# Fitting a nanobody to the strand edges of a DUF6522 family protein

Strand edges pose a chemical problem: their backbone groups need well-aligned hydrogen bonds to make up for displaced water, while the side chains around them also have to fit. This site on a DUF6522 family protein from Roseobacteraceae combines strands with helix and loop residues, some greasy and some charged. Nothing here is measured: all structures and effects are predicted.

Target sequence: MKLSLANGQVTVDGADLAPLLAMEPDGLRRKMRDGDVRILSETGEGDDAGRQRVTFWTKQWRVRLTCDAEGVVVKQSRARIGP

Starting nanobody: EVQLQASGGGLVQAGGSLRLSCAASGRTDSIYEMAWFRQAPGKEREFVTAIFWSTGKTSYTDSVKGRFTISRDNAKNTVYLEMNSLKPEDTAVYYCATIAATFRGGDIVLPFNNYWGQGTQVTVSS

Folding the sequences together gives this model.
């Protein structure tokens, strides 16, 4: 998986993200519109300098993607956090 | 491009109440969510509560459910945190934060960082 890093922004393809949150792309778009997805975006510091991390939460899942300066995902975690 | 100003902290006895506010200015048209986090001395920063900007839908961490209420005032671009039945464990610096998000087709476009306000100290004495 690869993220796009350009113009001070990180772009995540919803088609790549949706399966990680156990849903279809249309379902993810609906949940984001409805406020059912919490988002955190952060740049790395110290040992993670040059990396970008984005985290997505639903009621059931936390998905965290960490990419290098070229957008290549180097760490991916998925944790169940609810029923 | 979003500036956040948190206020309303202070010293209160256990069982007491406080109201925090967080005012947003700048490019507020793309705000997706506003949230409160807190950090106690020697601990990691933790999520407390959030409100989804367009619908007003809320979420809370378990330890504050029933005691804390987040709300918003759209006319002032401001969120409030009503804190009731305060406990010494609630002592922390409280930070407000926001994420701006743009949705283009199937893409989710985010800034490199959430925007963070300066913290406001809440101290709950026993």
């Amino acid at each position: 998986m690869k993220l796009s890093l350009a113009n001070g922004q990180v772009t995540v393809d919803g088609a790549d993200l949706a399966p990680l949150l156990a849903m279809e792309p249309d379902g993810l778009r609906r949940k984001m519109r409805d406020g059912d997805v919490r988002i955190l975006s952060e740049t790395g510091e110290g040992d993670d300098a040059g990396r970008q991390r984005v985290t997505f939460w639903t009621k059931q899942w936390r998905v965290r993607l960490t990419c290098d300066a070229e957008g290549v995902v180097v760490k991916q975690s998925r944790a169940r956090i609810g029923p | 491009e979003v500036q956040l100003q948190a206020s309303g902290g202070g010293l209160v006895q256990a069982g007491g109440s406080l109201r925090l506010s967080c005012a947003a200015s700048g490019r507020t048209d793309s705000i997706y969510e506003m949230a409160w986090f807190r950090q106690a001395p020697g601990k990691e920063r933790e999520f407390v509560t959030a409100i989804f900007w367009s619908t007003g839908k809320t979420s809370y961490t378990d330890s504050v459910k029933g005691r804390f209420t987040i709300s918003r005032d759209n006319a002032k671009n401001t969120v409030y945190l009503e804190m009731n039945s305060l406990k010494p464990e609630d002592t922390a610096v409280y930070y407000c934060a926001t994420i701006a998000a743009t949705f283009r087709g199937g893409d989710i476009v985010l800034p490199f960082n959430n925007y963070w306000g300066q913290g406001t100290q809440v101290t709950v004495s026993s």

Numbering is sequential along each chain, with no antibody scheme. All mutations are in the nanobody, and each candidate is built on and compared with the incumbent, the best design so far.

## CDR3 and the neighbouring loops

The first candidate makes I to Y at position 108 and F to R at position 112, both in CDR3. Against the starting design, the predicted advantage goes to the candidate. Y108 keeps the backbone hydrogen bond to target V12 and the contact with target M32. It leaves target F56 but reaches target G14 and L28, and bonds to the backbone of target R29. R112 retains most of the phenylalanine's contacts and adds hydrogen bonds to target G8 and Q52. Both side chains combine packing surface with a polar tip, so either could be responsible. Both carry forward.

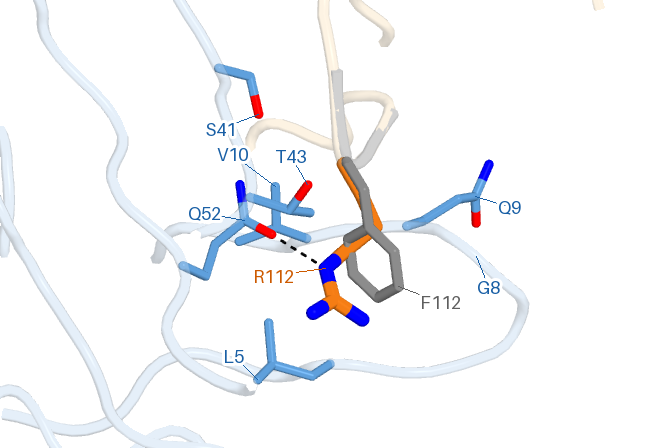
F to R at position 112, with the old side chain gray, the new one orange, and target residues including G8, T43 and Q52 blue. Dashes in these pictures mark polar contacts in a single prediction; a bond that most other predictions lack is treated as absent in the text.

Following Y to V at position 32 and T to I at position 55, predicted binding is greatly reduced. In CDR1, Y32 lies against target M32 and I39 and bonds to the target backbone. Valine, short and without a hydroxyl, holds no lasting contact. That loss probably outweighs the packing of I55, in CDR2, against target D34.

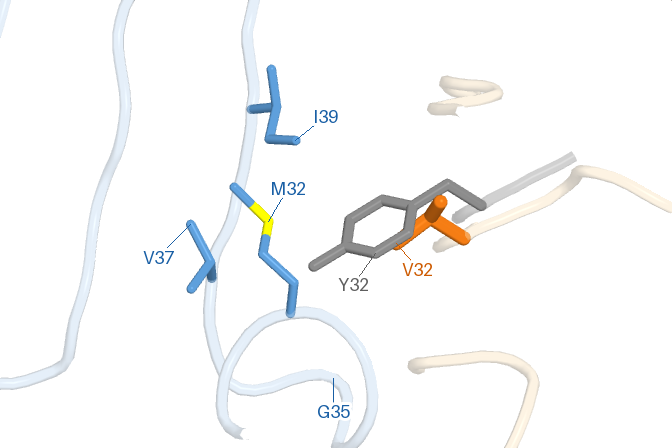
Y to V at position 32, beside target M32, V37 and I39.

Pairing N to L at position 113 with N to R at position 114 is computed to be strongly unfavorable. These CDR3 asparagines hydrogen-bond to target T43 and S41, respectively. Leucine has no polar group and only grazes that strand, while R114 finds no stable partner. Short polar side chains seem to suit this edge.

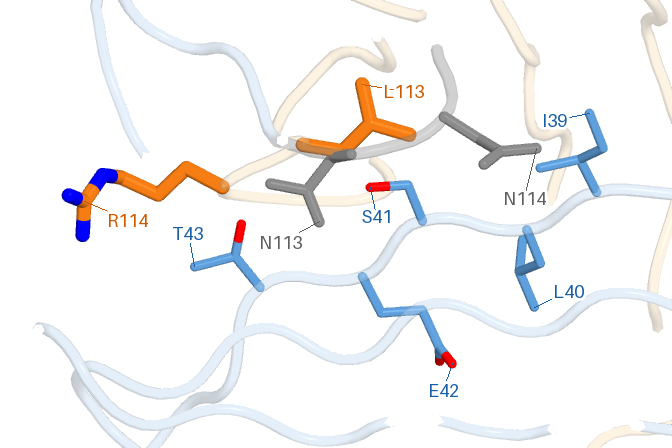
N to L at position 113 and N to R at position 114, along target I39 to T43.

With P to L at position 111 and R to K at position 112, the nanobody is expected to bind far less avidly than the incumbent. The original pair makes backbone bonds to target S41, E42 and Q52. The candidate cannot be placed reliably, so any explanation, such as losing proline's rigidity, is a guess.

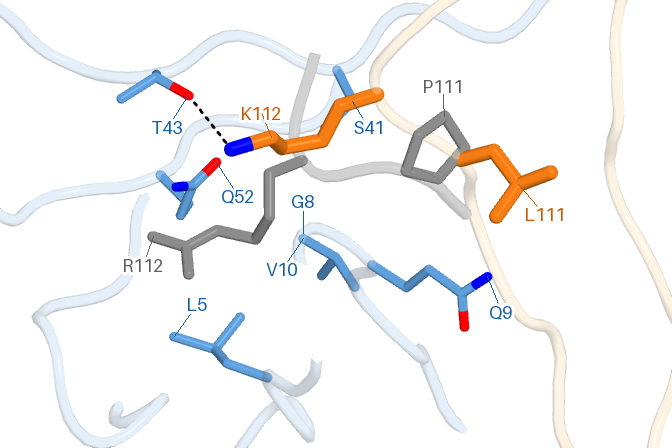
P to L at position 111 and R to K at position 112, near target G8, S41 and Q52.

## Around target I39 and the helix

Next come E to Q at position 33 and F to Y at position 103. The modelled comparison favors the candidate. In CDR1, E33 only brushes the target, whereas Q33 rests on target R38 and bonds to the backbone of target I39. An amide can donate a hydrogen bond where a carboxylate cannot, which may explain the gain. In CDR3, Y103 meets target R29 as phenylalanine does, though it may contribute too. Both mutations stay.

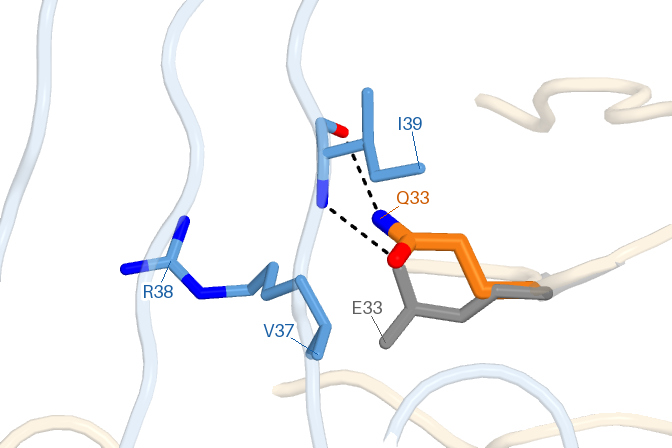
E to Q at position 33, beside target V37, R38 and I39.

After Q to A at position 33 and L to P at position 110, computed binding drops sharply, and no dependable pose emerges. L110 pairs its backbone with target V10 and nestles among target V10, I39 and F56. Proline lacks the backbone NH used in strand pairing, and alanine removes the Q33 amide, so both are suspects.

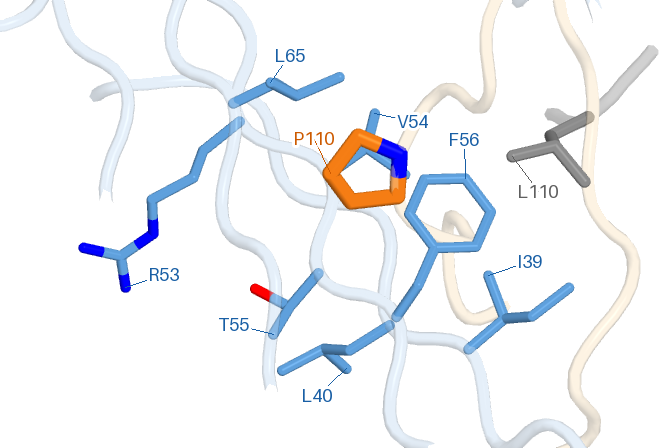
L to P at position 110, overlaid on the earlier pose near target I39, V54 and F56.

T to V at position 55 plus G to D at position 106 is predicted to be unfavorable. V55 still touches target D34 but loses threonine's hydrogen bond to its backbone. In CDR3, D106 keeps the backbone bond to target G14 and adds a salt bridge to target R29. That bridge apparently cannot repay the loss of the hydroxyl or of glycine's flexibility.

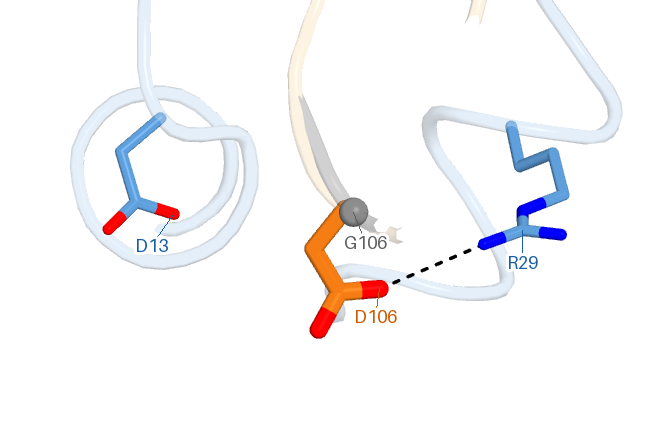
G to D at position 106, with target D13 and R29.

A candidate with Y to Q at position 108 and R to E at position 112 is expected to bind much more weakly. Its placement is too uncertain to read contacts from. Glutamine removes the ring that covers target L28 and M32, and glutamate reverses a charge near target E42. Either could hurt.

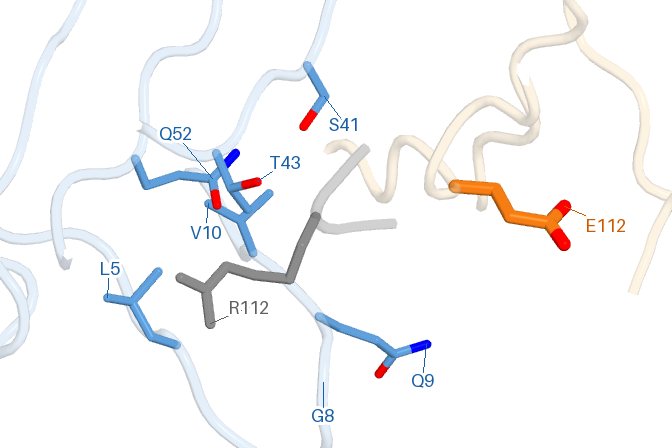
R to E at position 112, overlaid on the earlier pose near target S41, T43 and Q52.

## The target's G35 loop and the strand beyond it

Set F to S at position 52 and R to I at position 112 against the incumbent, and the prediction favors the incumbent. In CDR2, F52 spans target G35, V37 and R38, while little serine reaches only the first. I112 preserves the backbone bonds but loses the side-chain bond to target Q52 and the contact with target L5. The cost could lie at either position.

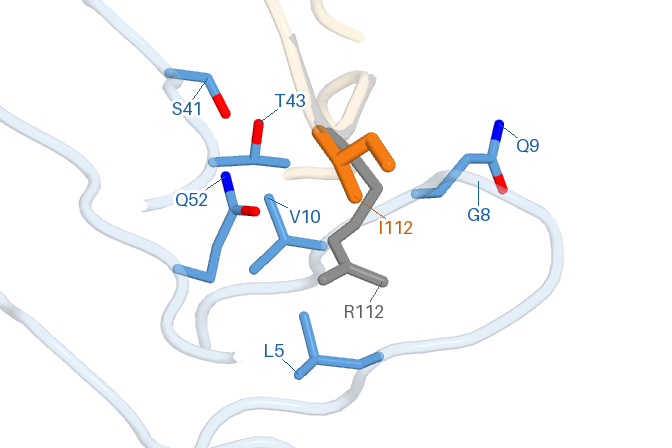
R to I at position 112, among target L5, G8, T43 and Q52.

Following Y to H at position 32 and F to L at position 52, modelled binding is much weaker. H32 bonds to the backbone of target M32 but gives up tyrosine's packing on target M32, V37 and I39. L52 keeps only target G35. Large aromatic rings appear to cover this stretch better.

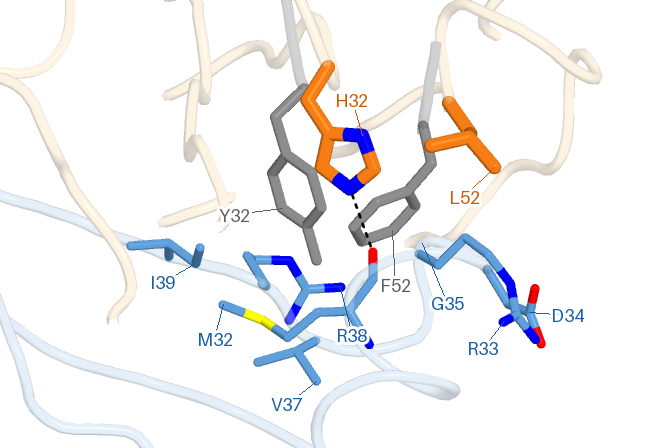
Y to H at position 32 and F to L at position 52, facing target M32, G35, V37 and I39.

I to N at position 99 with P to A at position 111 is computed to be unfavorable. In CDR3, N99 swaps nonpolar packing on target I39 for a hydrogen bond to its backbone, possibly a poor trade once the amide sheds its water. A111 keeps the backbone bond to target S41 but may loosen the loop.

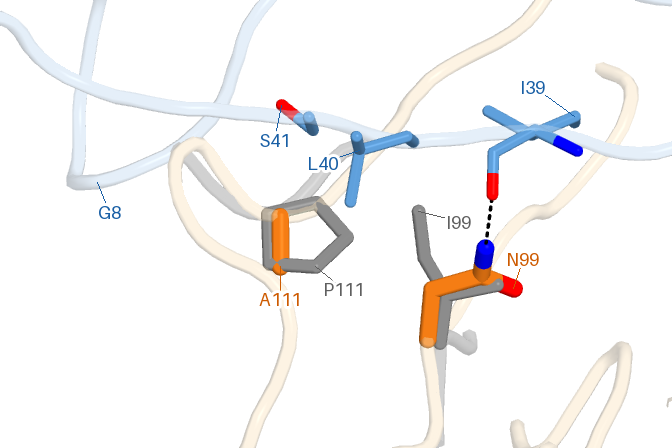
I to N at position 99 and P to A at position 111, near target I39 and S41.

With T to Y at position 55, G to Q at position 106 and P to L at position 111, expected binding is far weaker than the incumbent's. Three compact residues, bonded respectively to target D34, G14 and S41, all become bulkier. Crowding is plausible, but there is no trustworthy pose to confirm it.

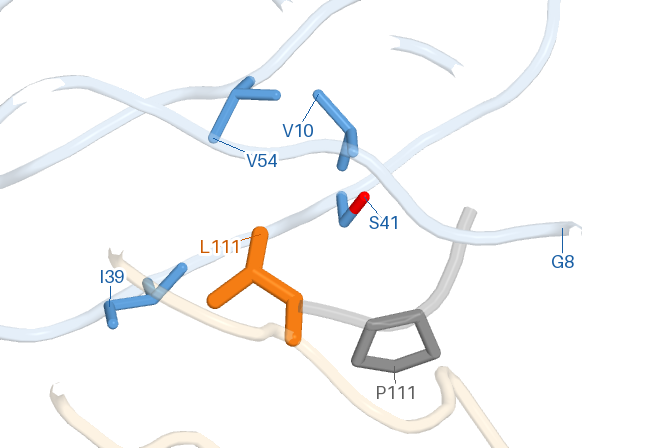
P to L at position 111, overlaid on the earlier pose near target V10, I39 and S41.

## CDR3 between helix and strands

Comparing D to F at position 107 and Y to S at position 108 with the incumbent gives the incumbent a large predicted advantage. F107 removes a negative charge near target D13 and packs against that residue. S108 retains the backbone bond but loses tyrosine's helix contacts. Although Y103 picks up several of them, the missing ring is the likelier culprit.

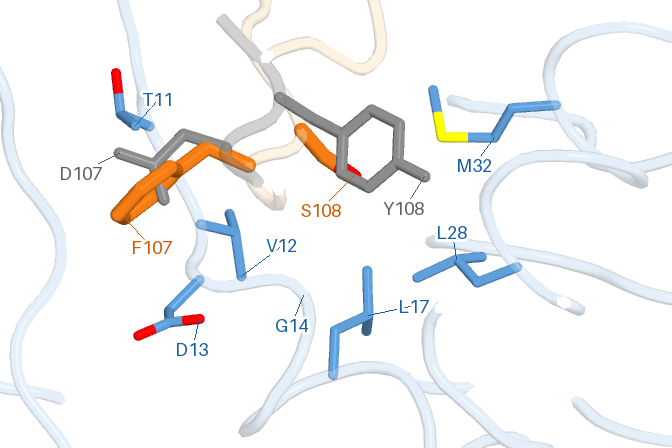
D to F at position 107 and Y to S at position 108, near target D13, L28 and M32.

After two reversions, Q to E at position 33 and Y to I at position 108, predicted binding is reduced. E33 forms a salt bridge with target R38 but loses the bond to target I39. I108 returns to target F56 and lets go of target G14, L28 and R29. This suggests that Q33, Y108 or both matter more than the new ion pair.

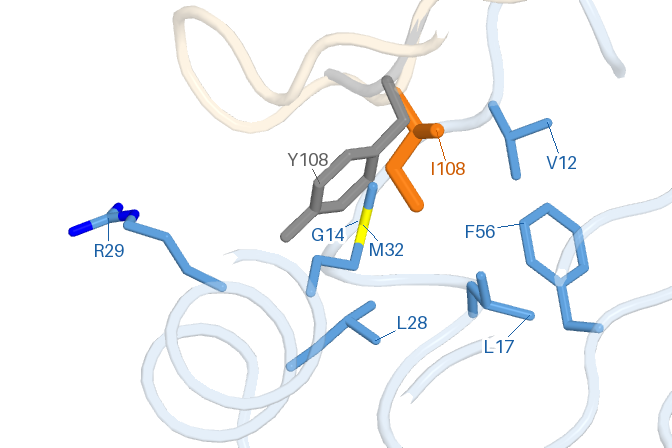
Y to I at position 108, among target L28, R29, M32 and F56.

Combining Q to S at position 33, Y to I at position 108 and L to I at position 110 is modelled as strongly unfavorable. S33 has no persistent partner, and I108 again covers less helix. I110 keeps its backbone bond to target V10 but no longer packs against it. Serine's short reach or isoleucine's branching near the backbone could explain the steeper fall.

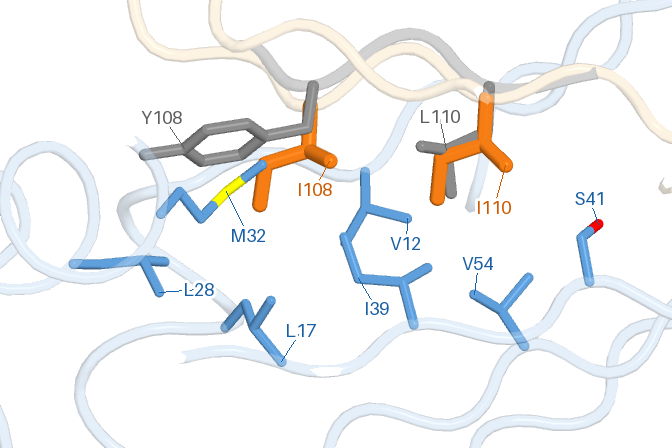
Y to I at position 108 and L to I at position 110, near target V12, M32 and I39.

With A to M at position 101, R to N at position 112 and N to D at position 114, the nanobody is expected to bind more avidly than the incumbent. A101 hardly reaches target I39, while the longer M101 makes nonpolar contact with target M32. N112 trades arginine's side-chain bond to target Q52 for one to the backbone of target V10. D114 reproduces asparagine's contacts with target L40 and S41. The credit cannot be divided, and all three carry forward.

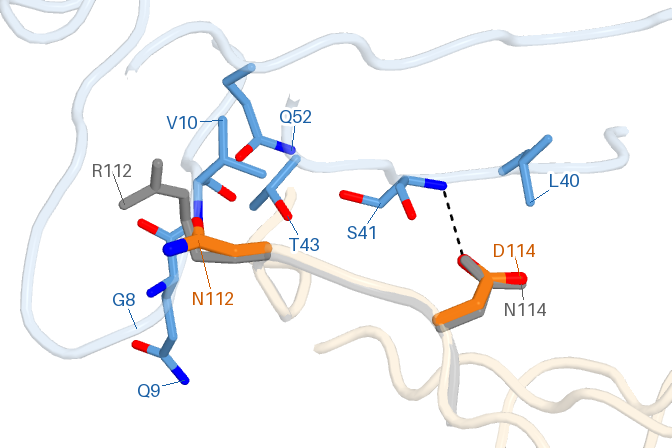
R to N at position 112 and N to D at position 114, near target V10, L40, S41 and Q52.

For F to G at position 52, Y to P at position 103 and L to I at position 110, the computed advantage lies heavily with the incumbent. G52 merely skims the target, P103 loses target R29, and I110 again stops packing on target V10. Y32 also leaves target V37 and I39, suggesting that the interface shifts more widely.

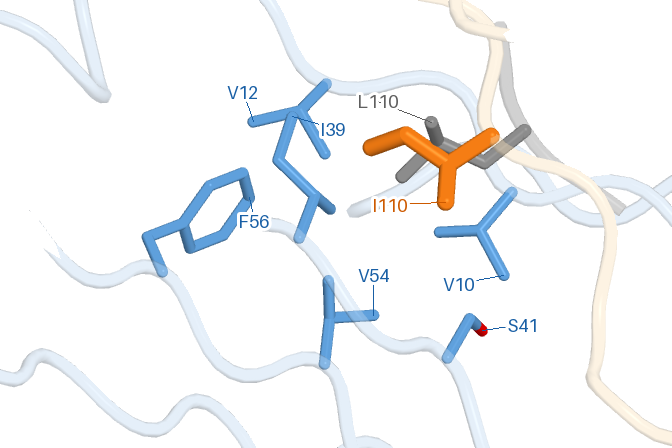
L to I at position 110, among target V10, I39 and F56.

## The whole interface

The best design carries Q33, M101, Y103, Y108, N112 and D114. It is predicted to bind far better than the start, with a confidently modelled interface.

Final sequence: EVQLQASGGGLVQAGGSLRLSCAASGRTDSIYQMAWFRQAPGKEREFVTAIFWSTGKTSYTDSVKGRFTISRDNAKNTVYLEMNSLKPEDTAVYYCATIAMTYRGGDYVLPNNDYWGQGTQVTVSS

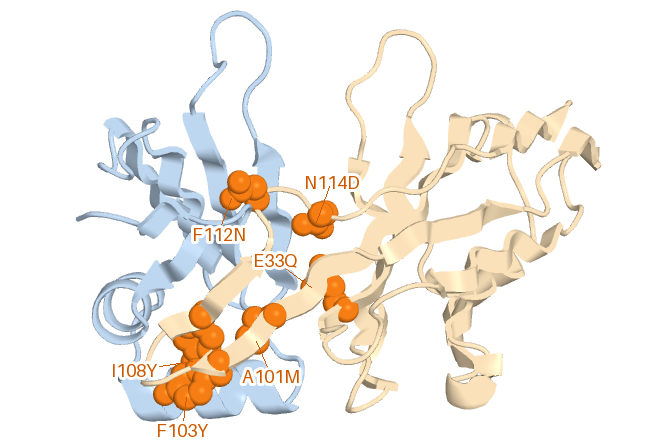
The final complex, with the target pale blue, the nanobody pale orange and its mutated side chains as orange spheres.

The predictions favor a CDR3 whose backbone bonds to two target strands, through positions 108 and 110 on one side and 111, 112 and 114 on the other. Around it they prefer tyrosine at 108, leucine at 110, proline at 111, nonpolar side chains at 99 and 101, and short polar ones at 112 to 114, although arginine also serves at 112. Elsewhere on the nanobody, they favor large aromatics at 32, 52 and 103, glutamine at 33 and threonine at 55.

Because the mutations come in groups, these preferences are inferences. The predictions argue against shrinking the aromatics, putting proline at 110, replacing it at 111, or giving up hydrogen bonds to the target backbone in exchange for salt bridges.